The surface covered by the binder was a largely helical face of an archaeal ATP-cone domain-containing protein, where a cluster of tyrosines lay among glutamates, lysines and an arginine. The binder was a nanobody of 114 residues. Nothing was measured at the bench: every structure and every effect on binding described here was computed.

The target sequence, possibly a single domain of the protein, was: MVLIVKRKGHKEKFDEKKAYASCYYAARNCHYSEQKSEKIASAALSKLKSWLKGKNEIDSAELFQFIAKQLKQIDKDAGFMYETHRDIN

The starting nanobody was: QVQLVESGGGLVQAEGSLRLSCLVSGDTSSAYFMGWYRQAPGKQREFVARIFVPGPTDYADSVRGRFTISKDNSKKTLYLQMGSLQPEDTAVYYCRLVSYRDYWGQGTQVTVSS

Predicted structure:
Amino acid sequence: MVLIVKRKGHKEKFDEKKAYASCYYAARNCHYSEQKSEKIASAALSKLKSWLKGKNEIDSAELFQFIAKQLKQIDKDAGFMYETHRDIN
Amino acid sequence: QVQLVESGGGLVQAEGSLRLSCLVSGDTSSAYFMGWYRQAPGKQREFVARIFVPGPTDYADSVRGRFTISKDNSKKTLYLQMGSLQPEDTAVYYCRLVSYRDYWGQGTQVTVSS
């Protein structure tokens, strides 16, 4: 179980389903097909889960920056779209 | 572990409505999304609608405004409400659930006559 340390210091559980949806919609907002958006989100989630192995806590900003970086490496426009629609949860 | 069983298909006249149901057995707590797909004869299977868990819905452009995906967690059932049906909507409709694995139902036939 990984906890996210929020800006105000409180903690919440990392929810991979929410991360997947955020990545998917970043791609859909680039007007990519459902199929391409699913592939982008799956690739990003795979890298995120590998990065989280062995971690107990991560800072909310660190999580956001890591996802944005992975999305940019997978698909530049999806990564930029993700950055401009920051997930506050 | 997870089984998906579609129902509610059938023959309907153009401009008619149908509601498809997908009964889900097993644990769905790890699902990222559920969705509906369809395959017409001689065509590739195509995306129709999806609902994230939790989260919003998404639709293919061809059905947006006419179809509505929803789910009832107490009945463990995914729905596709189909309105303003046209002959081009004729297909086998499949329920899909994606978690760490990709689960598909057997399909239910929808036939829209002119």

Residues were numbered sequentially along each chain, without an antibody numbering scheme. In the starting model, Tyr32 of the binder's CDR1 loop and Phe52 of CDR2 both rested against target Tyr20. Nearby, binder Asp58 paired with target Arg28, while binder Arg50 and Arg96 faced the target's acidic patch of Glu34 and Glu38. Each mutant was made from, and compared with, the baseline, meaning the best design up to that point.

The mutant changing aspartate 58 to proline behaved in prediction as a severely compromised binder. This CDR2 aspartate had hydrogen-bonded to and packed against target Tyr24, besides forming the salt bridge with Arg28. With proline, no reliable binding arrangement emerged. Proline lacks the carboxylate and also restricts the backbone, and either could have mattered.

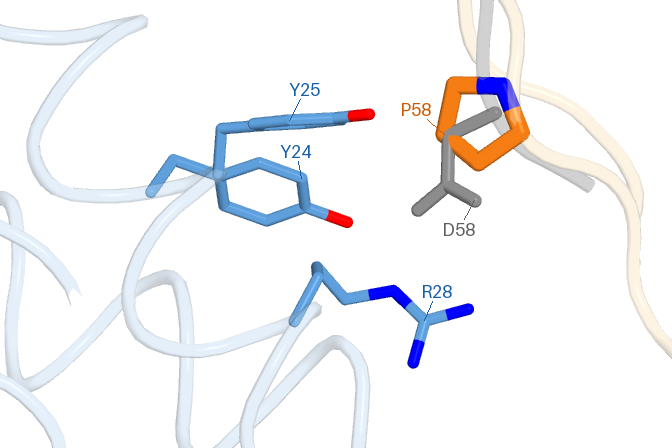
Aspartate 58 to proline is shown beside target Tyr24, Tyr25 and Arg28, with the old side chain gray, the new one orange and target residues blue. The close-ups each come from a single predicted structure, whose polar contacts are dashed; the text follows the consensus of the predictions, so the two can differ.

Once arginine 96 was changed to glutamine, predicted binding became far weaker. The CDR3 arginine had formed a salt bridge with target Glu38, and the mutant could not be placed with confidence. A shorter, neutral amide was probably a poor replacement for a positive charge at this acidic patch.

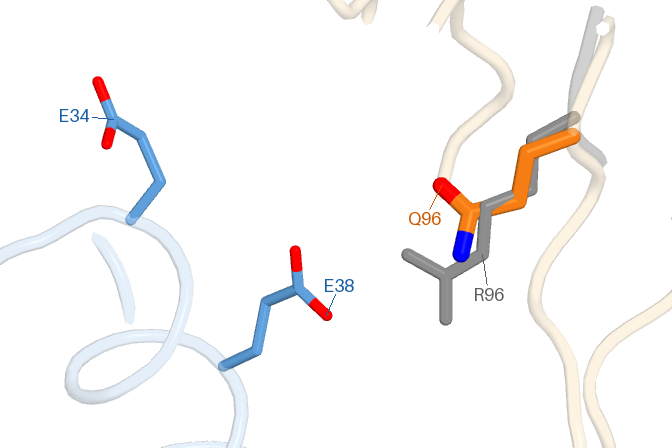
Arginine 96 to glutamine is shown with target Glu34 and Glu38.

Aspartate 58 to glutamate was computed to be a probable wash, and the baseline stood. Glutamate preserved the hydrogen bond and packing with target Tyr24 and the salt bridge with Arg28. Hydrogen bonds from binder Tyr37 and the backbones of Ser29 and Tyr59 disappeared without an evident net cost. In this setting, the carboxylate seemed to matter more than the length of the side chain carrying it.

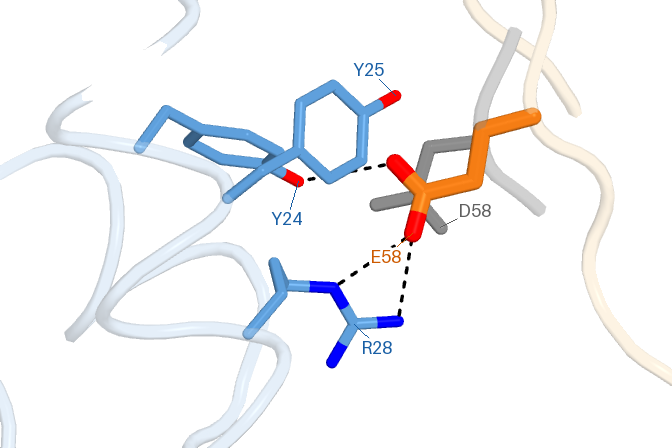
Aspartate 58 to glutamate is shown with target Tyr24, Tyr25 and Arg28.

The phenylalanine 52 to glutamine mutant showed much poorer predicted binding. The CDR2 ring had lain against target Tyr20, Ala21, Tyr24 and Tyr25, and without it the modelled complex became uncertain. A flexible, polar side chain presumably could not cover those rings and the alanine methyl group as a flat, nonpolar one had.

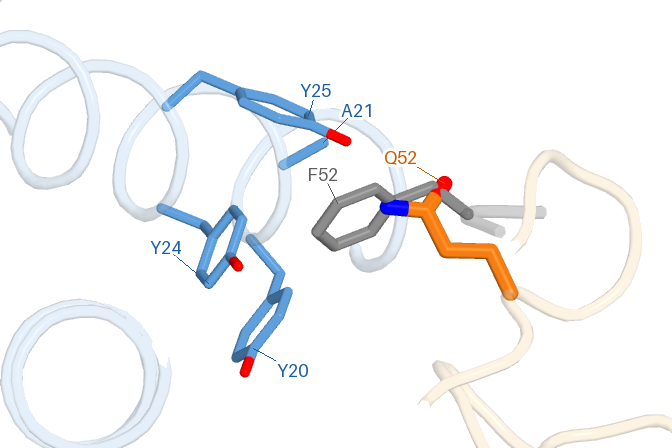
Phenylalanine 52 to glutamine is shown with target Tyr20, Ala21, Tyr24 and Tyr25.

The mutant combining tyrosine 32 to histidine with phenylalanine 52 to leucine was modelled as a badly compromised binder. Tyr32 had packed against target Glu16, Lys17, Tyr20 and Leu45 and hydrogen-bonded to Glu16, while Phe52 had covered the tyrosine cluster. No dependable complex remained. Shrinking both side chains probably removed too much packing, although their separate costs were unresolved.

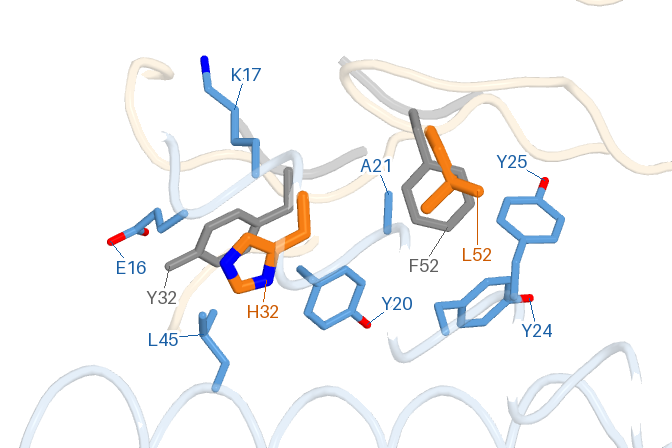
Tyrosine 32 to histidine and phenylalanine 52 to leucine are shown with target residues including Glu16, Tyr20, Tyr24 and Leu45.

Once serine 30 to aspartate and aspartate 58 to threonine were introduced, the nanobody became a far weaker binder in prediction, with no well-defined position on the target. Ser30, in CDR1, had only grazed target Lys17, whereas Asp58 had engaged Tyr24 and Arg28. Loss of the carboxylate at 58 was a plausible cause, but the pairing prevented a firm assignment.

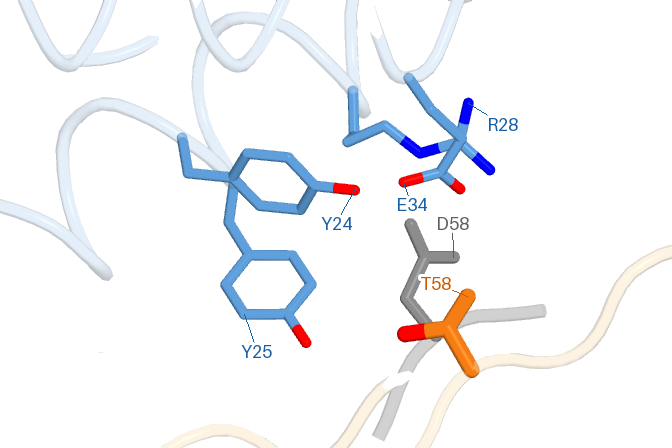
Aspartate 58 to threonine is shown with target Tyr24, Tyr25, Arg28 and Glu34.

Serine 30 to asparagine together with tyrosine 32 to phenylalanine gave a probable improvement in computed binding, and both entered the baseline. Asn30, like serine, scarcely reached target Lys17. Phe32 gave up the hydrogen bond to target Glu16 but retained the ring's packing, and binder Val53 and Pro54 gained contact with target Lys17 and Lys18, respectively. The hydroxyl thus appeared dispensable, though neither substitution could be credited alone.

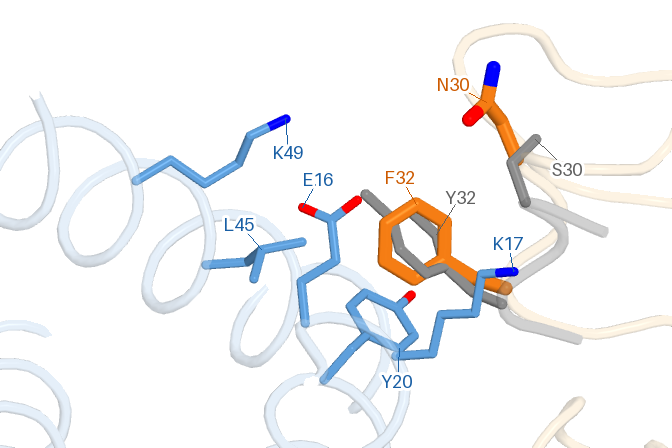
Tyrosine 32 to phenylalanine and serine 30 to asparagine are shown with target Glu16, Lys17, Tyr20, Leu45 and Lys49.

The mutant changing binder threonine 28 to serine showed poorer predicted binding. Neither residue made a lasting contact from this CDR1 position. The recently gained Val53 and Pro54 contacts were lost, as was packing of binder Phe33 on target Glu38, while binder Tyr100 acquired a hydrogen bond to target Glu16. The branched threonine may have acted indirectly, by shaping its loop.

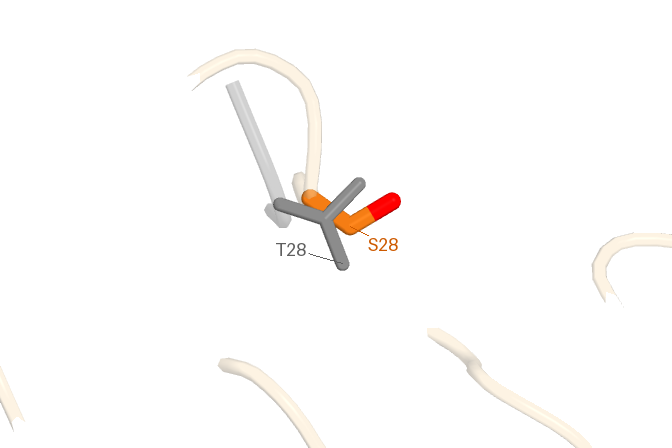
Threonine 28 to serine is shown, with no target residue near enough to draw.

The arginine 50 to tyrosine mutant behaved as a greatly compromised binder in the calculation. Arg50, in CDR2, had packed against target Tyr24 and Glu34 and formed a salt bridge with Glu38. Tyrosine yielded no trustworthy arrangement, perhaps because a rigid, neutral ring could neither follow the arginine's path nor complement the acids.

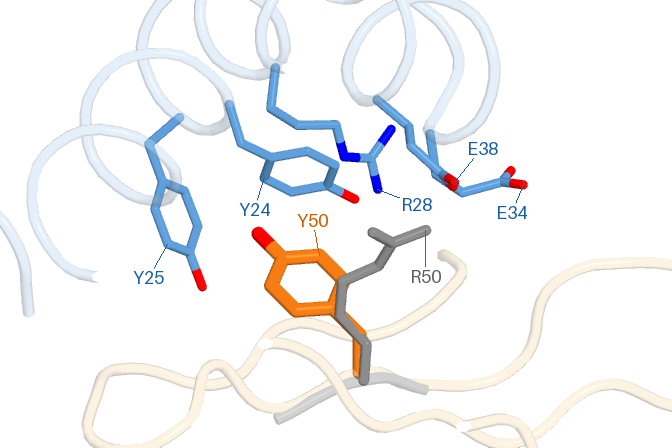
Arginine 50 to tyrosine, laid onto the earlier design's pose, is shown with target Tyr24, Tyr25, Arg28, Glu34 and Glu38.

Once tyrosine 100 was changed to aspartate, the nanobody was predicted to bind more tightly, and the substitution joined the baseline. Neither side chain at this CDR3 position held a steady contact with the target in this comparison, so the contacts did not explain the gain.

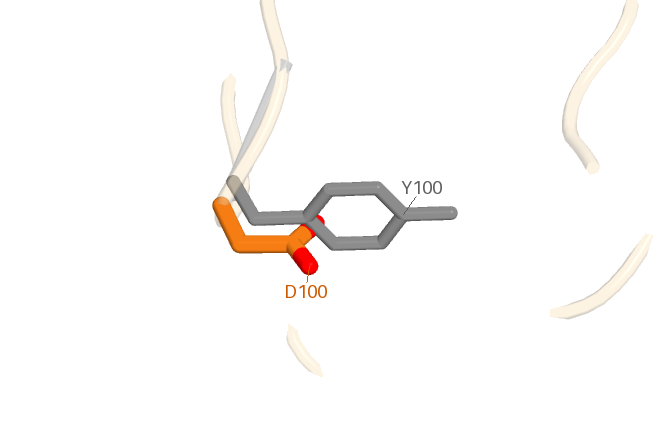
Tyrosine 100 to aspartate is shown, with no target residue within drawing range.

Threonine 57 to glutamate with serine 99 to glycine was computed to be a probable impairment, and a large one. Position 57, in CDR2, kept its backbone hydrogen bond to target Tyr25, and position 99, in CDR3, had no persistent partner before or after. Binder Val53 and Pro54 lost their packing on target Lys17 and Lys18, suggesting a shift in CDR2 that could not be traced to either substitution alone.

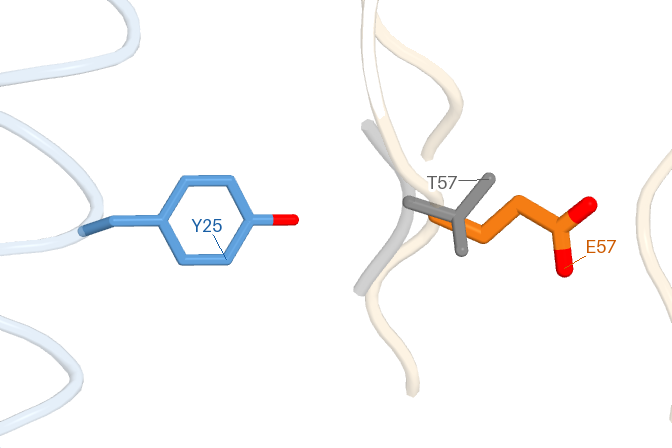
Threonine 57 to glutamate is shown with target Tyr25.

The mutant carrying valine 98 to glycine and serine 99 to glycine showed better predicted binding and became the baseline. Neither position steadily touched the target in either form. Binder Arg96, however, gained a salt bridge with target Glu34, and framework Tyr37 packed against the same glutamate. A more pliable CDR3 may have let them settle onto the acidic patch. Gly99 had now appeared in both an impaired and an improved mutant, illustrating how little a pair revealed about one member.

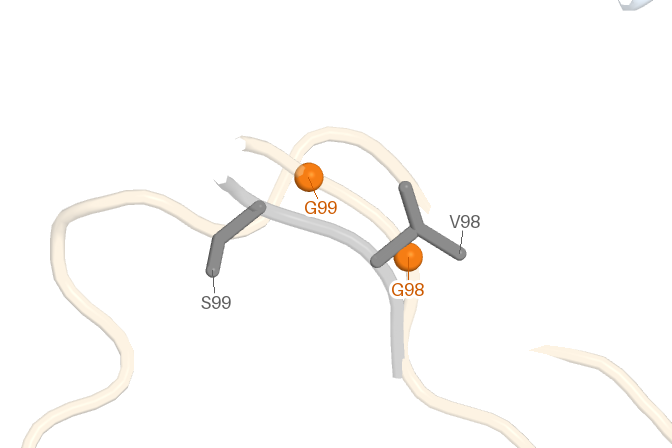
Valine 98 to glycine and serine 99 to glycine are shown, with no target residue close enough to include.

The mutant pairing serine 29 to arginine with aspartate 58 to glutamate behaved in prediction as a heavily compromised binder. Arg29, in CDR1, retained the backbone hydrogen bond to target Lys17, and Glu58 still engaged target Tyr24 and Arg28. Binder Arg50 gained packing on target Glu38, but the binder lost its Val53 contact and the backbone hydrogen bonds from Thr57 and Tyr59. Glu58 had been tolerated alone, which cast suspicion on Arg29, but that result came from a different baseline.

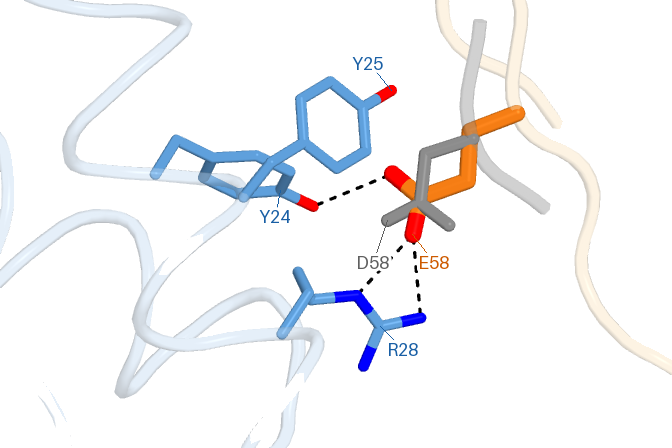
Aspartate 58 to glutamate is shown beside target Tyr24, Tyr25 and Arg28.

Once phenylalanine 32 to methionine and aspartate 58 to isoleucine were introduced, modelled binding became much weaker. Methionine reached the same target residues as the ring. Isoleucine lay against target Tyr24 and Tyr25 but could supply neither hydrogen bond nor salt bridge. Binder Phe52 and Thr57 also lost their contacts with Tyr25, and Val53 left target Lys17. The result was consistent with a need for an acid at 58, although methionine could have contributed.

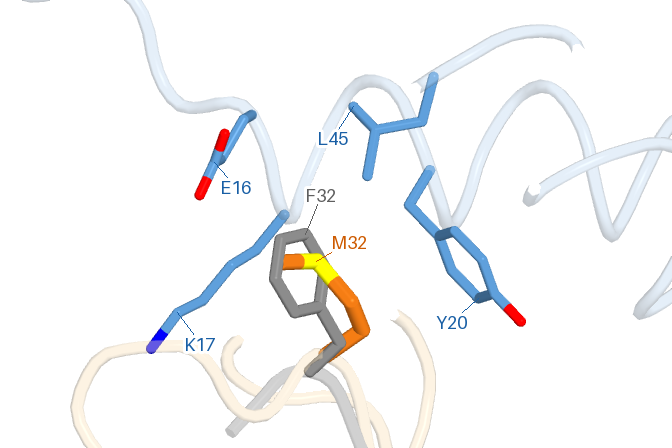
Phenylalanine 32 to methionine is shown with target Glu16, Lys17, Tyr20 and Leu45.

Phenylalanine 33 to tryptophan with phenylalanine 52 to leucine amounted to a probable major impairment in the computation. Trp33 maintained the CDR1 contact with target Tyr20, but Leu52 reached only Ala21 and Tyr25, losing Tyr20 and Tyr24. Binder Arg50 gained a hydrogen bond to Tyr20, while Arg96 lost its salt bridge to target Glu34. Incomplete coverage of the tyrosine cluster offered one explanation, and the bulk of tryptophan another.

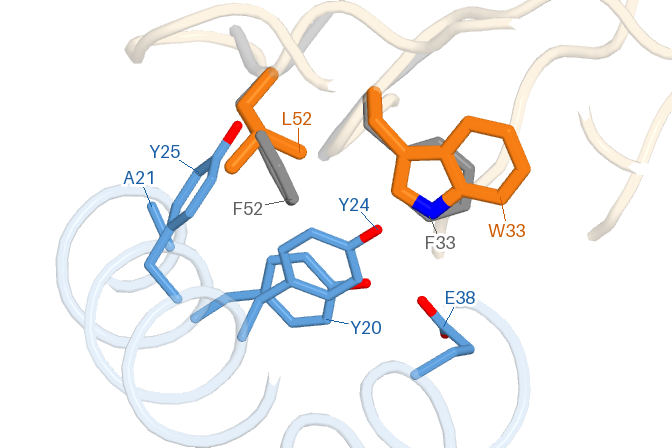
Phenylalanine 52 to leucine and phenylalanine 33 to tryptophan are shown with target Tyr20, Ala21, Tyr24, Tyr25 and Glu38.

The phenylalanine 32 to tryptophan mutant showed poorer predicted binding. Tryptophan restored a hydrogen bond to target Glu16 and still met Tyr20 and Leu45, but it no longer packed against Glu16 or Lys17. The added bond apparently did not repay the poorer fit of the larger ring.

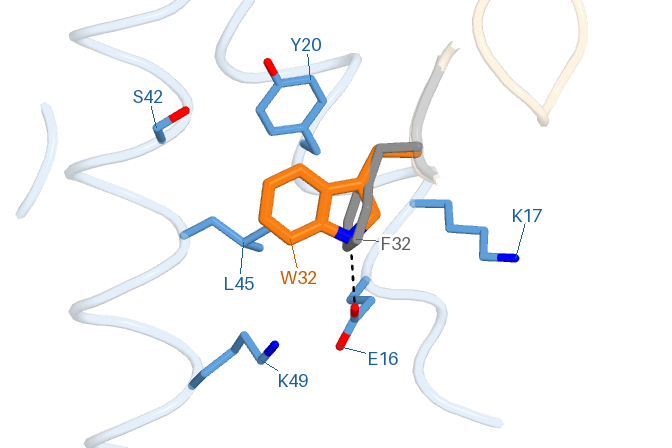
Phenylalanine 32 to tryptophan is shown with target residues including Glu16, Lys17, Tyr20 and Leu45.

The best design overall carried serine 30 to asparagine, tyrosine 32 to phenylalanine, valine 98 to glycine, serine 99 to glycine and tyrosine 100 to aspartate. It was predicted to bind far better than the starting nanobody. Its confidently modelled interface included a salt bridge from binder Asp100 to target Lys49, which had not been steady when that aspartate was introduced.

Its sequence was: QVQLVESGGGLVQAEGSLRLSCLVSGDTSNAFFMGWYRQAPGKQREFVARIFVPGPTDYADSVRGRFTISKDNSKKTLYLQMGSLQPEDTAVYYCRLGGDRDYWGQGTQVTVSS

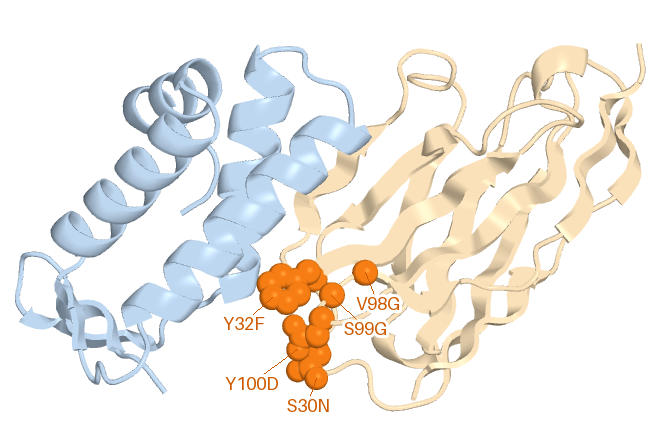
The whole final complex is shown with the target pale blue, the binder pale orange and side chains differing from the start as orange spheres.

Taken together, the predictions favored aromatic packing bordered by complementary charges. The binder was best served by phenylalanine at 52, across the target's tyrosine cluster, and by a phenyl ring at 32, against target Glu16, Lys17, Tyr20 and Leu45. Around these, the predictions favored a carboxylate at 58 for target Tyr24 and Arg28, with aspartate the safer choice, and arginines at 50 and 96 for target Glu34 and Glu38. Room for improvement lay in CDR1 and in CDR3, where paired glycines followed by aspartate were preferred. The changes to avoid were those that removed the charges at 50, 58 or 96, replaced the ring at 52 or enlarged the ring at 32, along with peripheral substitutions that cost CDR2 its packing against target Lys17 and Lys18.